Interviewer: Let's start with a phenylalanine. It sits on a target helix among charged neighbours, an oily ring that a binder could cover. The target is a DUF1320 domain-containing protein from Persicobacteraceae, and the binder is a small helical protein. Here are the starting sequences.

Target: MYITETDLQQHRYPELIDAVSRDDPNFVLANIGRAEREADGYLNQKYDTAELWAQTGEDRDPIVKGLVIDLTLYHIYSVAEEVPIIIRERYDYAKTALKEIRKGETLLTGVPLLADKERDPDPQILYGHRSNRY
Starting binder: SRLKLLKIKIILYMFMVKQLVDDPEVKAMVKDIVEAVRNANPDTIDDIRSKIESLYDVVESLKEEAEDSSDDEDALRKLDKALNLTEELKEELQ

Predicted starting complex, target first:
Amino acid sequence: MYITETDLQQHRYPELIDAVSRDDPNFVLANIGRAEREADGYLNQKYDTAELWAQTGEDRDPIVKGLVIDLTLYHIYSVAEEVPIIIRERYDYAKTALKEIRKGETLLTGVPLLADKERDPDPQILYGHRSNRY
Amino acid sequence: SRLKLLKIKIILYMFMVKQLVDDPEVKAMVKDIVEAVRNANPDTIDDIRSKIESLYDVVESLKEEAEDSSDDEDALRKLDKALNLTEELKEELQ
Repeated sequence: MYITETDLQQHRYPELIDAVSRDDPNFVLANIGRAEREADGYLNQKYDTAELWAQTGEDRDPIVKGLVIDLTLYHIYSVAEEVPIIIRERYDYAKTALKEIRKGETLLTGVPLLADKERDPDPQILYGHRSNRY
Repeated sequence: SRLKLLKIKIILYMFMVKQLVDDPEVKAMVKDIVEAVRNANPDTIDDIRSKIESLYDVVESLKEEAEDSSDDEDALRKLDKALNLTEELKEELQ
């Protein structure tokens, strides 16, 4: 997993995360996984995210880390049908940021673009085709 | 399971009540309920309802006191929200 339970506890509501995870550790892990797949659905439309998701600890992209944490907290609270306003606001912001990255309005640095990987180090020259032809 | 989801819902609601109501007795009751929920099983979950009923009564008293002594609409809205959350849990626990 890219995001850990410790990351959630260090970000916000450590007592809540501790209480929920001691009762059902799989619930927290499932919502982390859900958030990571949701974020990947946006990012993998433009980026080769395999290297991104393999990052650990302090090597992780701090923007993506923060976005996935915010998505995770929203999904945890959504089971209760009551979501604190700050959690909803950060979720809405995270979704907007992911859409901007998908559109290319915000660049995610240090992660290969799919278009660049497909053009790059083929020993054969791409004959007049646009570099992002998929 | 149904019991696990109920426990998670109670825990989430209790932390929301704690954030809404700035009162030492409410904070202590929330802590007690969360601890009891973490240890609950199908045979003891009914004990949680009486704890939530006690919390409801304390929050109701705080709201009545605030209505009599203050026109702080934000505090009154927060107390009313906390009452609604605890009432909803009471209904789910029968």

What surrounds that ring, and how far can we trust what follows?

Designer: It is target Phe27, with Arg22, Asp23 and Asp24 close by in sequence. Further along the site are target Ile76, Tyr77 and Ala80, then the acidic pair Glu81 and Glu82. The binder's first helix covers most of this: its Ile8 packs against target Phe27, and its Leu12 reaches the Tyr77 region. Every structure here, and every gain, loss or tie, is a computer's estimate, not a measurement. Each change is tried on the reference, the best design so far, and is carried forward only if it ranks better.

Interviewer: Trial 1 is leucine 12 to phenylalanine, on the binder's first helix. What does the leucine do?

Designer: Leu12 packs among target Leu16, Ile76, Tyr77 and Ala80. With phenylalanine the design ranks far worse, so the reference stays. The model finds no placement it trusts for this variant, so there are no new contacts to read. Perhaps the larger ring doesn't fit the space that leucine fills.

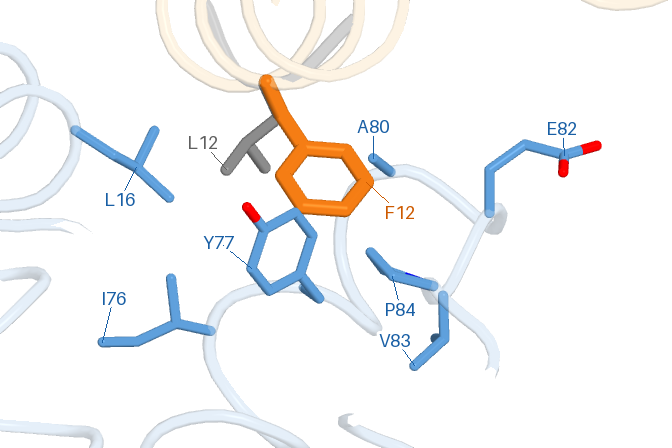
Leucine 12 to phenylalanine, with the variant laid onto the earlier design's pose: old side chain gray, new one orange, and target residues, including Leu16, Ile76, Tyr77 and Ala80, blue. Only one of the repeated predictions is pictured each time, with dashes for its possible hydrogen bonds; the text goes by what most predictions agree on, which may be fewer bonds.

Interviewer: Trial 2 is glutamine 19 to lysine, near the end of that helix.

Designer: Gln19 only grazes target Tyr13. Predicted affinity is essentially unchanged, and the reference is kept. Lys19 has the same marginal contact, so the added charge probably meets little that matters.

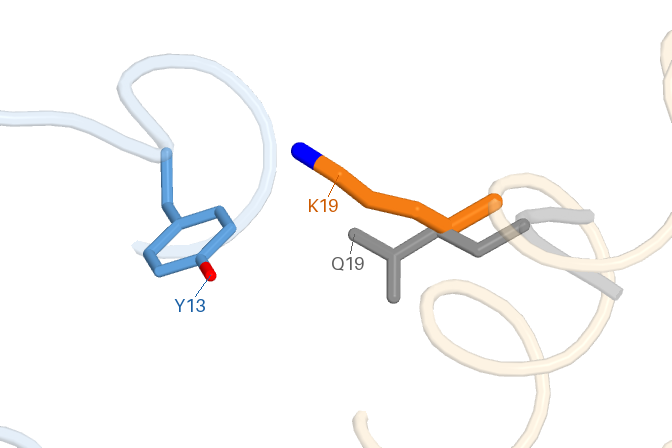
Glutamine 19 to lysine, beside target Tyr13.

Interviewer: Trial 3 makes two changes: isoleucine 8 to glutamate on helix 1 and lysine 81 to leucine on helix 4.

Designer: Ile8 packs on target Phe27, while Lys81 forms a salt bridge with target Glu82. The modelled interface deteriorates badly, and neither change is kept. No reliable pose emerges. An acid facing an oily ring and the loss of a charge pair could both hurt, but this trial can't separate them.

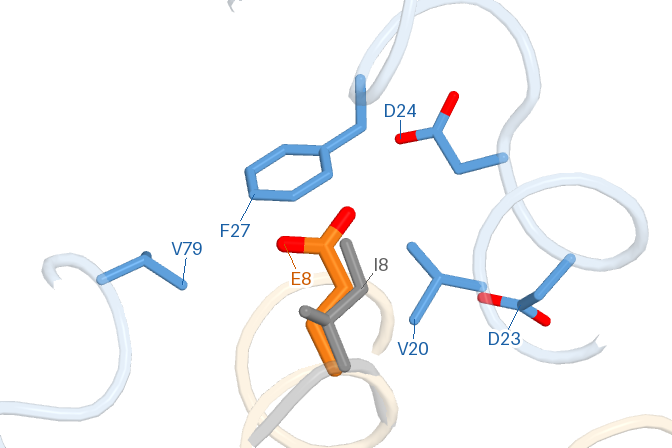
Isoleucine 8 to glutamate, with the variant laid onto the earlier design's pose, near target Val20, Asp23, Asp24, Phe27 and Val79.

Interviewer: Trial 4 returns to position 12: leucine to methionine.

Designer: The leucine still sits against target Leu16, Ile76, Tyr77 and Ala80. Methionine ranks worse, so leucine stays. The variant's placement is too uncertain to describe. Methionine is oily too, so its longer, more flexible chain may be what suits this spot less.

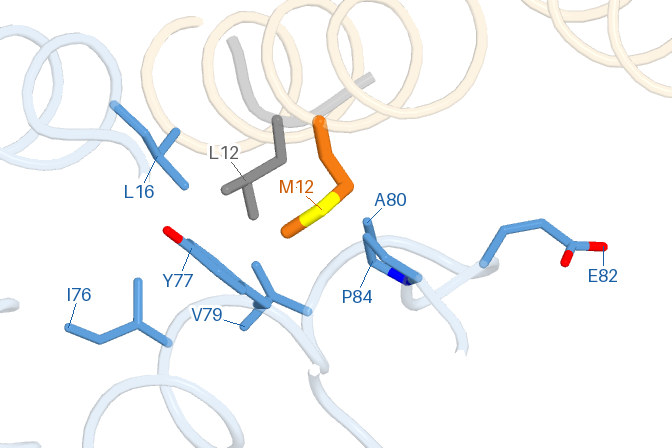
Leucine 12 to methionine, near target Leu16, Ile76, Tyr77, Val79 and Ala80.

Interviewer: Trial 5 is lysine 9 to glutamate, also on helix 1.

Designer: Lys9 lies against target Ala80, next in sequence to acidic Glu81 and Glu82. Predicted affinity decreases, and lysine remains in the reference. The contacts of Glu9 can't be read with confidence, but a negative charge near an acidic stretch is a plausible cause.

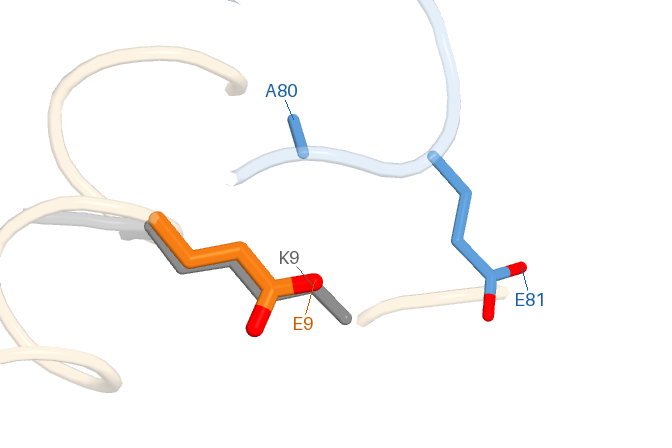
Lysine 9 to glutamate, near target Ala80 and Glu81.

Interviewer: Trial 6 pairs lysine 4 to arginine with isoleucine 8 to glutamine.

Designer: Lys4 merely brushes target Asp23 and Asp24; Ile8 is the residue on target Phe27. The pair ranks worse and is dropped. Again the model commits to no clear arrangement. Arginine keeps the positive charge, so the polar glutamine is the likelier problem, though the two are not tested apart.

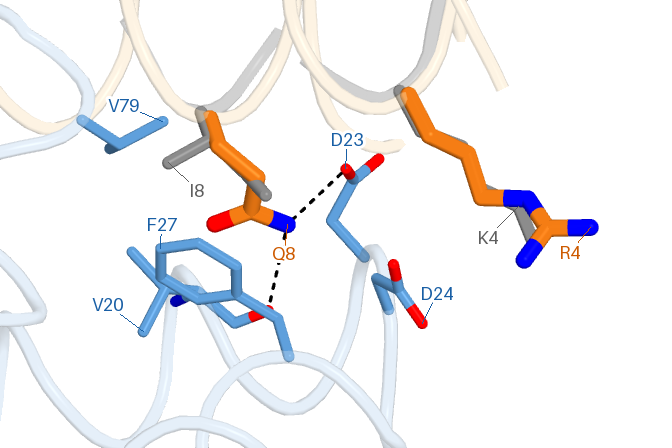
Isoleucine 8 to glutamine and lysine 4 to arginine, near target Val20, Asp23, Asp24, Phe27 and Val79.

Interviewer: Trial 7 is phenylalanine 15 to glutamine.

Designer: Phe15 packs on target Glu15 and Leu16. Without it, the modelled interface deteriorates, and the reference keeps its phenylalanine. The new pose is unclear; the simplest inference is that glutamine can't replace the ring's oily surface.

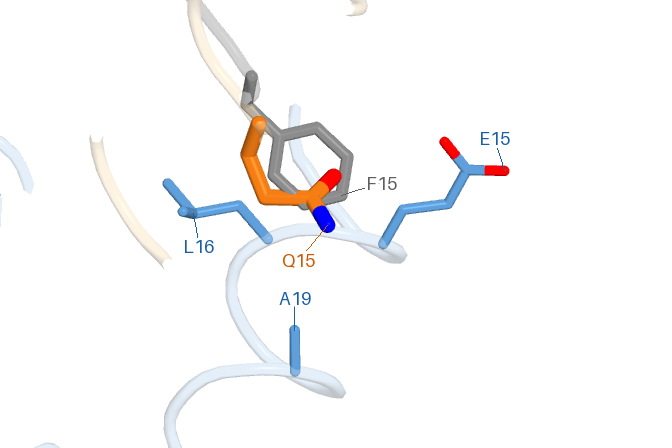
Phenylalanine 15 to glutamine, near target Glu15, Leu16 and Ala19.

Interviewer: Trial 8 has two changes away from the contact surface: valine 26 to isoleucine on helix 2 and asparagine 41 to serine in a loop.

Designer: Neither original residue has a lasting target contact. The design ranks level with the reference, which carries on unaltered. The replacements don't touch the target either, which fits the flat result.

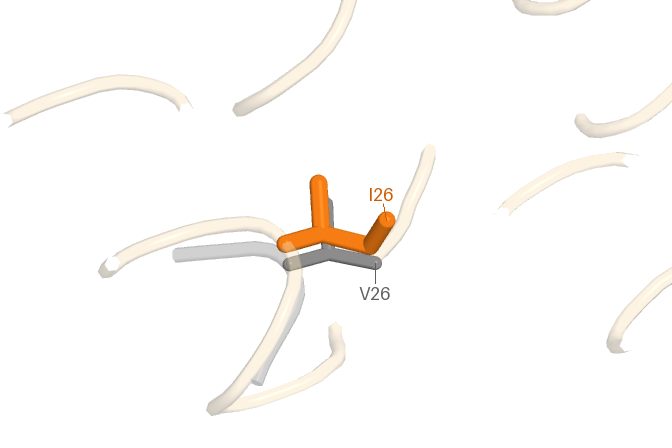
Valine 26 to isoleucine, with no target residue close enough to be drawn.

Interviewer: Trial 9 is arginine 38 to lysine, on helix 2.

Designer: Arg38 packs on target Ala19 and Arg22, although its positive charge sits close to that of Arg22. Swapping in lysine leaves predicted affinity about where it was, so arginine stays. Lys38 still packs on Ala19 and still crowds Arg22 with like charge, so little has changed chemically.

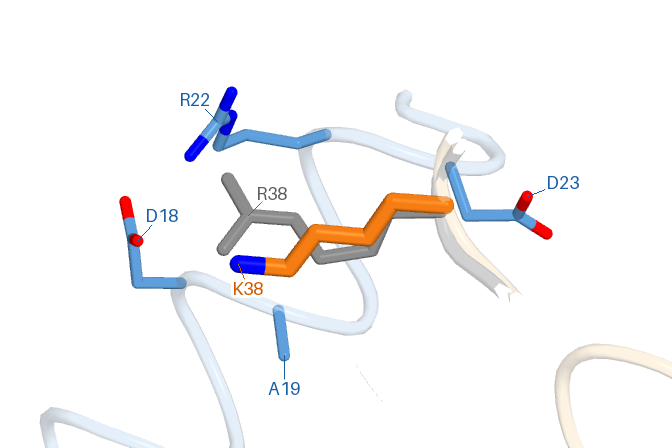
Arginine 38 to lysine, near target Asp18, Ala19, Arg22 and Asp23.

Interviewer: Trial 10 is leucine 12 to tyrosine.

Designer: That asks a bulky, partly polar ring to replace leucine's packing on target Leu16, Ile76, Tyr77 and Ala80. It ranks far worse and is set aside. No dependable pose comes back. As with phenylalanine, size is the likely difficulty.

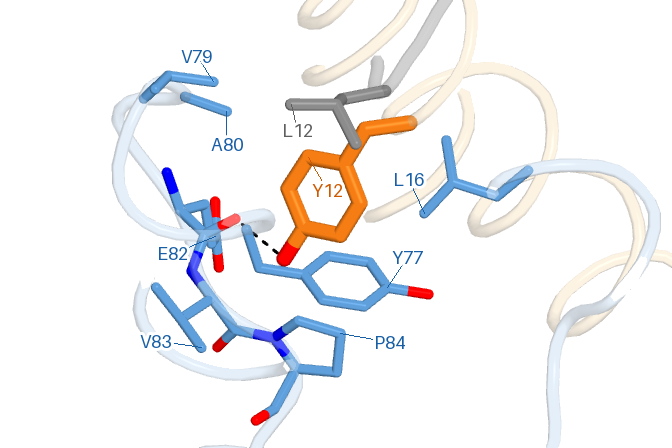
Leucine 12 to tyrosine, near target Leu16, Tyr77, Val79, Ala80 and Glu82.

Interviewer: Trial 11 combines leucine 12 to valine with glutamate 88 to aspartate on helix 4.

Designer: Leu12 has the packing we've described, and Glu88 sits near target Glu81 and Glu82, negative beside negative. The modelled interface improves, and both changes enter the reference. Val12 now packs on target Tyr77 and Val79, while Asp88 has no steady contact. Elsewhere, binder Ile11 gains target Asp23 and Met16 gains Ala80, but Tyr13 and Met16 let go of Glu82, and Lys81 loses its salt bridge there. A smaller side chain at 12 and less charge repulsion at 88 may each help; the trial doesn't say which matters.

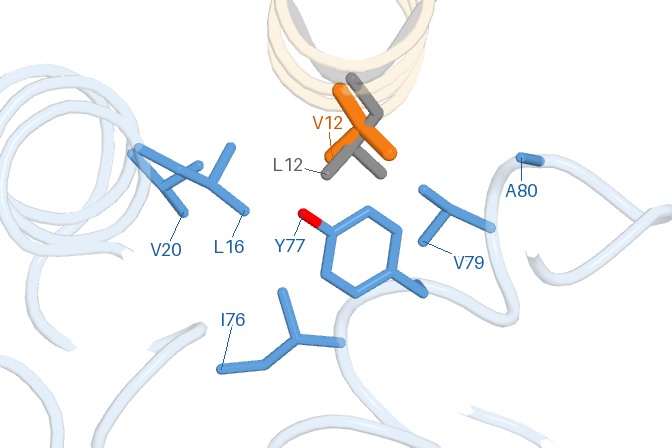
Leucine 12 to valine, near target Leu16, Val20, Ile76, Tyr77, Val79 and Ala80.

Interviewer: Trial 12 puts phenylalanine at position 19 in place of glutamine.

Designer: Gln19 has only slight contact with target Tyr13 and Tyr77. The change ranks worse, and glutamine stays. Phe19 finds no steady partner on the target, though binder Ile8 gains packing on Asp23. An oily ring without a partner is a plausible cost.

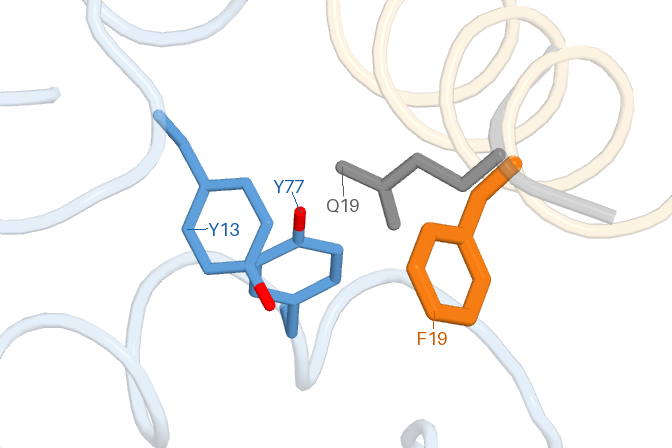
Glutamine 19 to phenylalanine, near target Tyr13 and Tyr77.

Interviewer: Trial 13 is isoleucine 8 to phenylalanine, placing a ring near target Phe27.

Designer: In the current reference, Ile8 packs on target Val20, Asp24 and Phe27. Predicted affinity decreases sharply, so isoleucine is retained. Yet Phe8 packs on Val20, Phe27, Ile76, Val79 and Ala80, a broader set. Its neighbours shift: binder Ile11 loses Asp23, and Val12 trades Val79 for Ala80. The contacts alone don't explain the drop; the larger ring may disturb the packing around it.

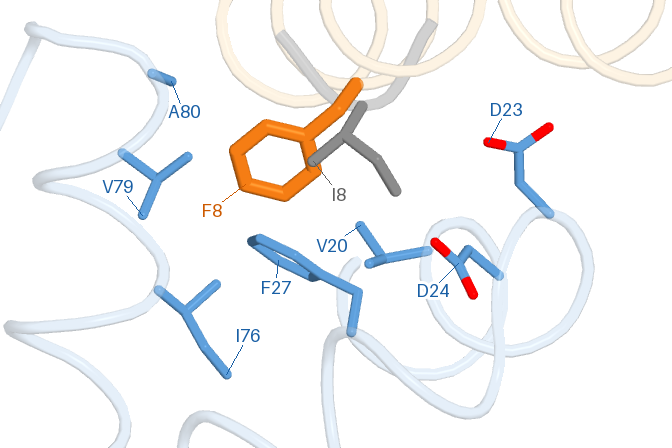
Isoleucine 8 to phenylalanine, near target Val20, Asp24, Phe27, Ile76, Val79 and Ala80.

Interviewer: Trial 14 is tyrosine 13 to phenylalanine, which removes only a hydroxyl.

Designer: Tyr13 packs on target Ala80. Phenylalanine ranks worse, and tyrosine holds its place. Phe13 makes the same contact, and Lys81 even regains its salt bridge with target Glu82, while Ile8 loses Val20 and Met16 loses Ala80. The missing polar group may matter, but the contacts don't settle it.

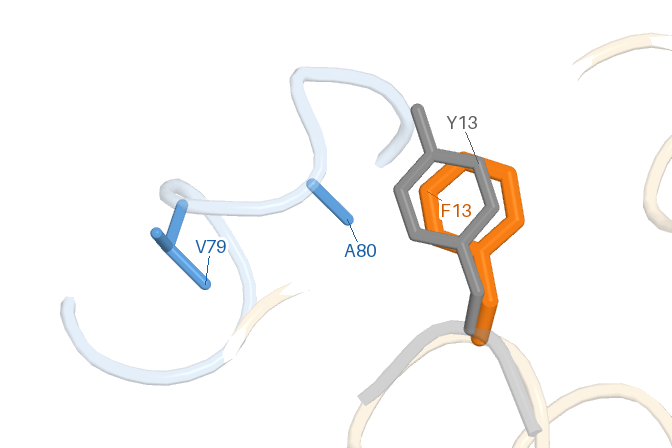
Tyrosine 13 to phenylalanine, near target Val79 and Ala80.

Interviewer: Trial 15 is valine 37 to glutamate, on helix 2.

Designer: Val37 hardly reaches target Asp23. With glutamate the design ranks better, and the change joins the reference. That is puzzling, because Glu37 sits near Asp23 with the same charge, and binder Lys7 loses its packing there. The listed contacts offer no clear reason.

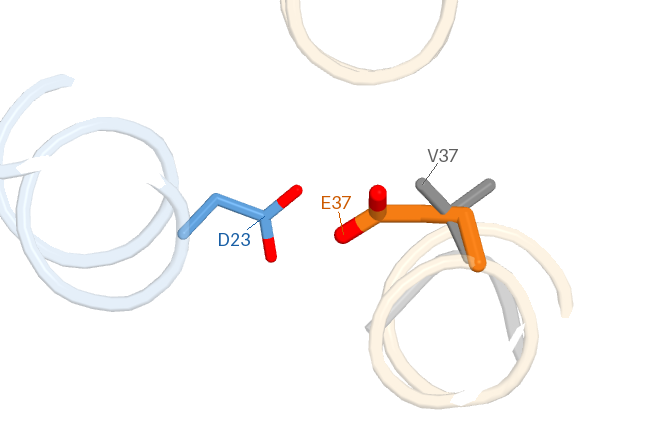
Valine 37 to glutamate, near target Asp23.

Interviewer: Trial 16 is isoleucine 8 to glutamate, now on its own.

Designer: Ile8 packs on target Val20, Phe27 and Val79. The modelled interface deteriorates severely, and the reference keeps isoleucine. Glu8 still touches Phe27 but loses the two valines and brings its negative charge close to Asp24. Lost oily packing and repulsion both fit.

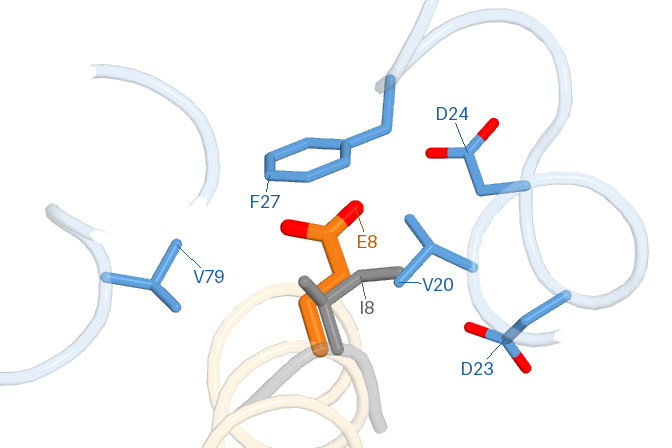
Isoleucine 8 to glutamate, near target Val20, Asp23, Asp24, Phe27 and Val79.

Interviewer: Trial 17 is glutamate 35 to asparagine, also on helix 2.

Designer: Glu35 has a faint contact with target Arg22. The result is a near tie, so glutamate stays. Asn35 has no steady contact, and losing so slight a touch seems to cost little.

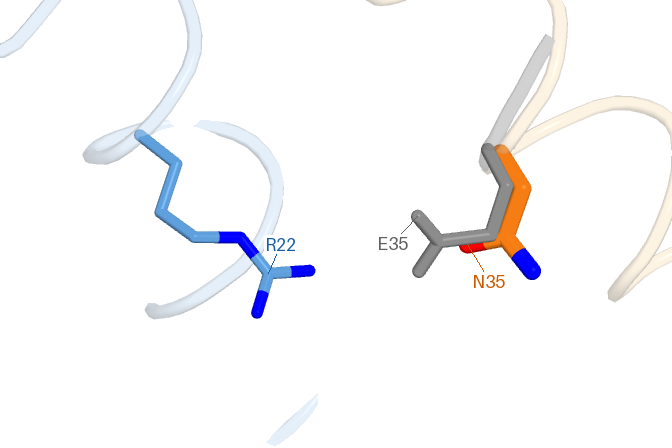
Glutamate 35 to asparagine, near target Arg22.

Interviewer: Trial 18 is glutamate 37 to alanine.

Designer: Glu37 sits beside target Asp23, like charge near like. Alanine ranks far worse, and glutamate remains. Ala37 barely meets Asp23; binder Lys7 regains packing there and Lys81 packs on Glu82, but Arg38 loses Arg22. Relieving the repulsion doesn't help, and the contacts don't show why glutamate is favored.

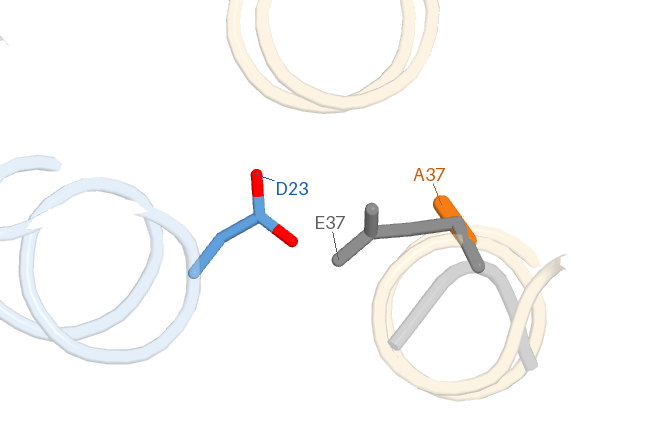
Glutamate 37 to alanine, near target Asp23.

Interviewer: Trial 19 is arginine 38 to histidine.

Designer: Arg38 packs on target Arg22 while crowding it with like charge. Predicted affinity increases, and histidine is carried forward. His38 keeps the packing on Arg22 and gains a hydrogen bond to target Asp23. Histidine is often uncharged, so reduced repulsion may contribute; lysine, which keeps the charge, brought no gain.

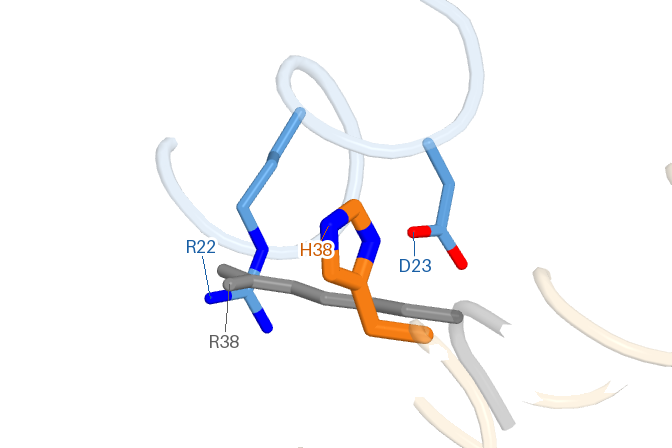
Arginine 38 to histidine, near target Arg22 and Asp23.

Interviewer: Which design finishes best, and what does it carry?

Designer: The last reference does, with valine 12, glutamate 37, histidine 38 and aspartate 88. It ranks far better than the start, and its modelled interface is confident.

Final binder: SRLKLLKIKIIVYMFMVKQLVDDPEVKAMVKDIVEAEHNANPDTIDDIRSKIESLYDVVESLKEEAEDSSDDEDALRKLDKALNLTEDLKEELQ

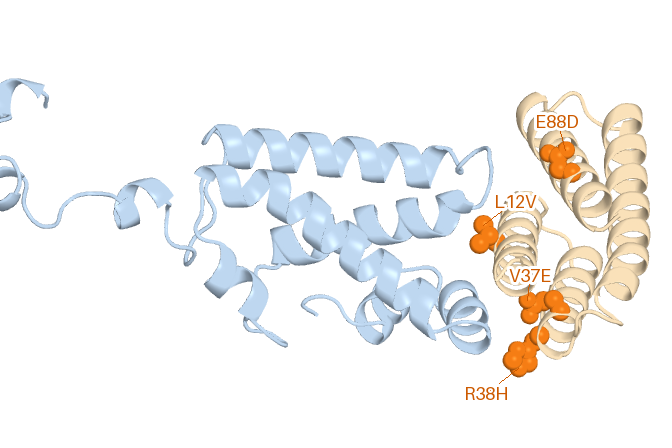
The whole final complex, with the target pale blue, the binder pale orange, and the side chains that differ from the start shown as orange spheres.

Interviewer: So what does this target want from a binder?

Designer: The predictions favor an oily first helix with medium-sized side chains. Position 8 wants isoleucine against target Val20, Phe27 and Val79; glutamate and phenylalanine both fail there in the model, and glutamine does poorly alongside a second change. Position 12 favors a compact valine by target Tyr77 and Val79, though that gain arrives together with aspartate 88. Avoid methionine and the large rings there. Keep phenylalanine 15 on target Glu15 and Leu16, and tyrosine 13 by Ala80.

Around the edge, charge counts. Avoid an acid at position 9, near target Glu81 and Glu82. Lysines 18 and 81 form modelled salt bridges with target Glu15 and Glu82, but neither is tested alone. On helix 2, histidine 38 suits the spot between target Arg22 and Asp23 better than arginine or lysine. Glutamate 37 is favored over valine and alanine, for reasons the contacts leave open. Position 19 tolerates lysine, but an oily ring there is disfavored.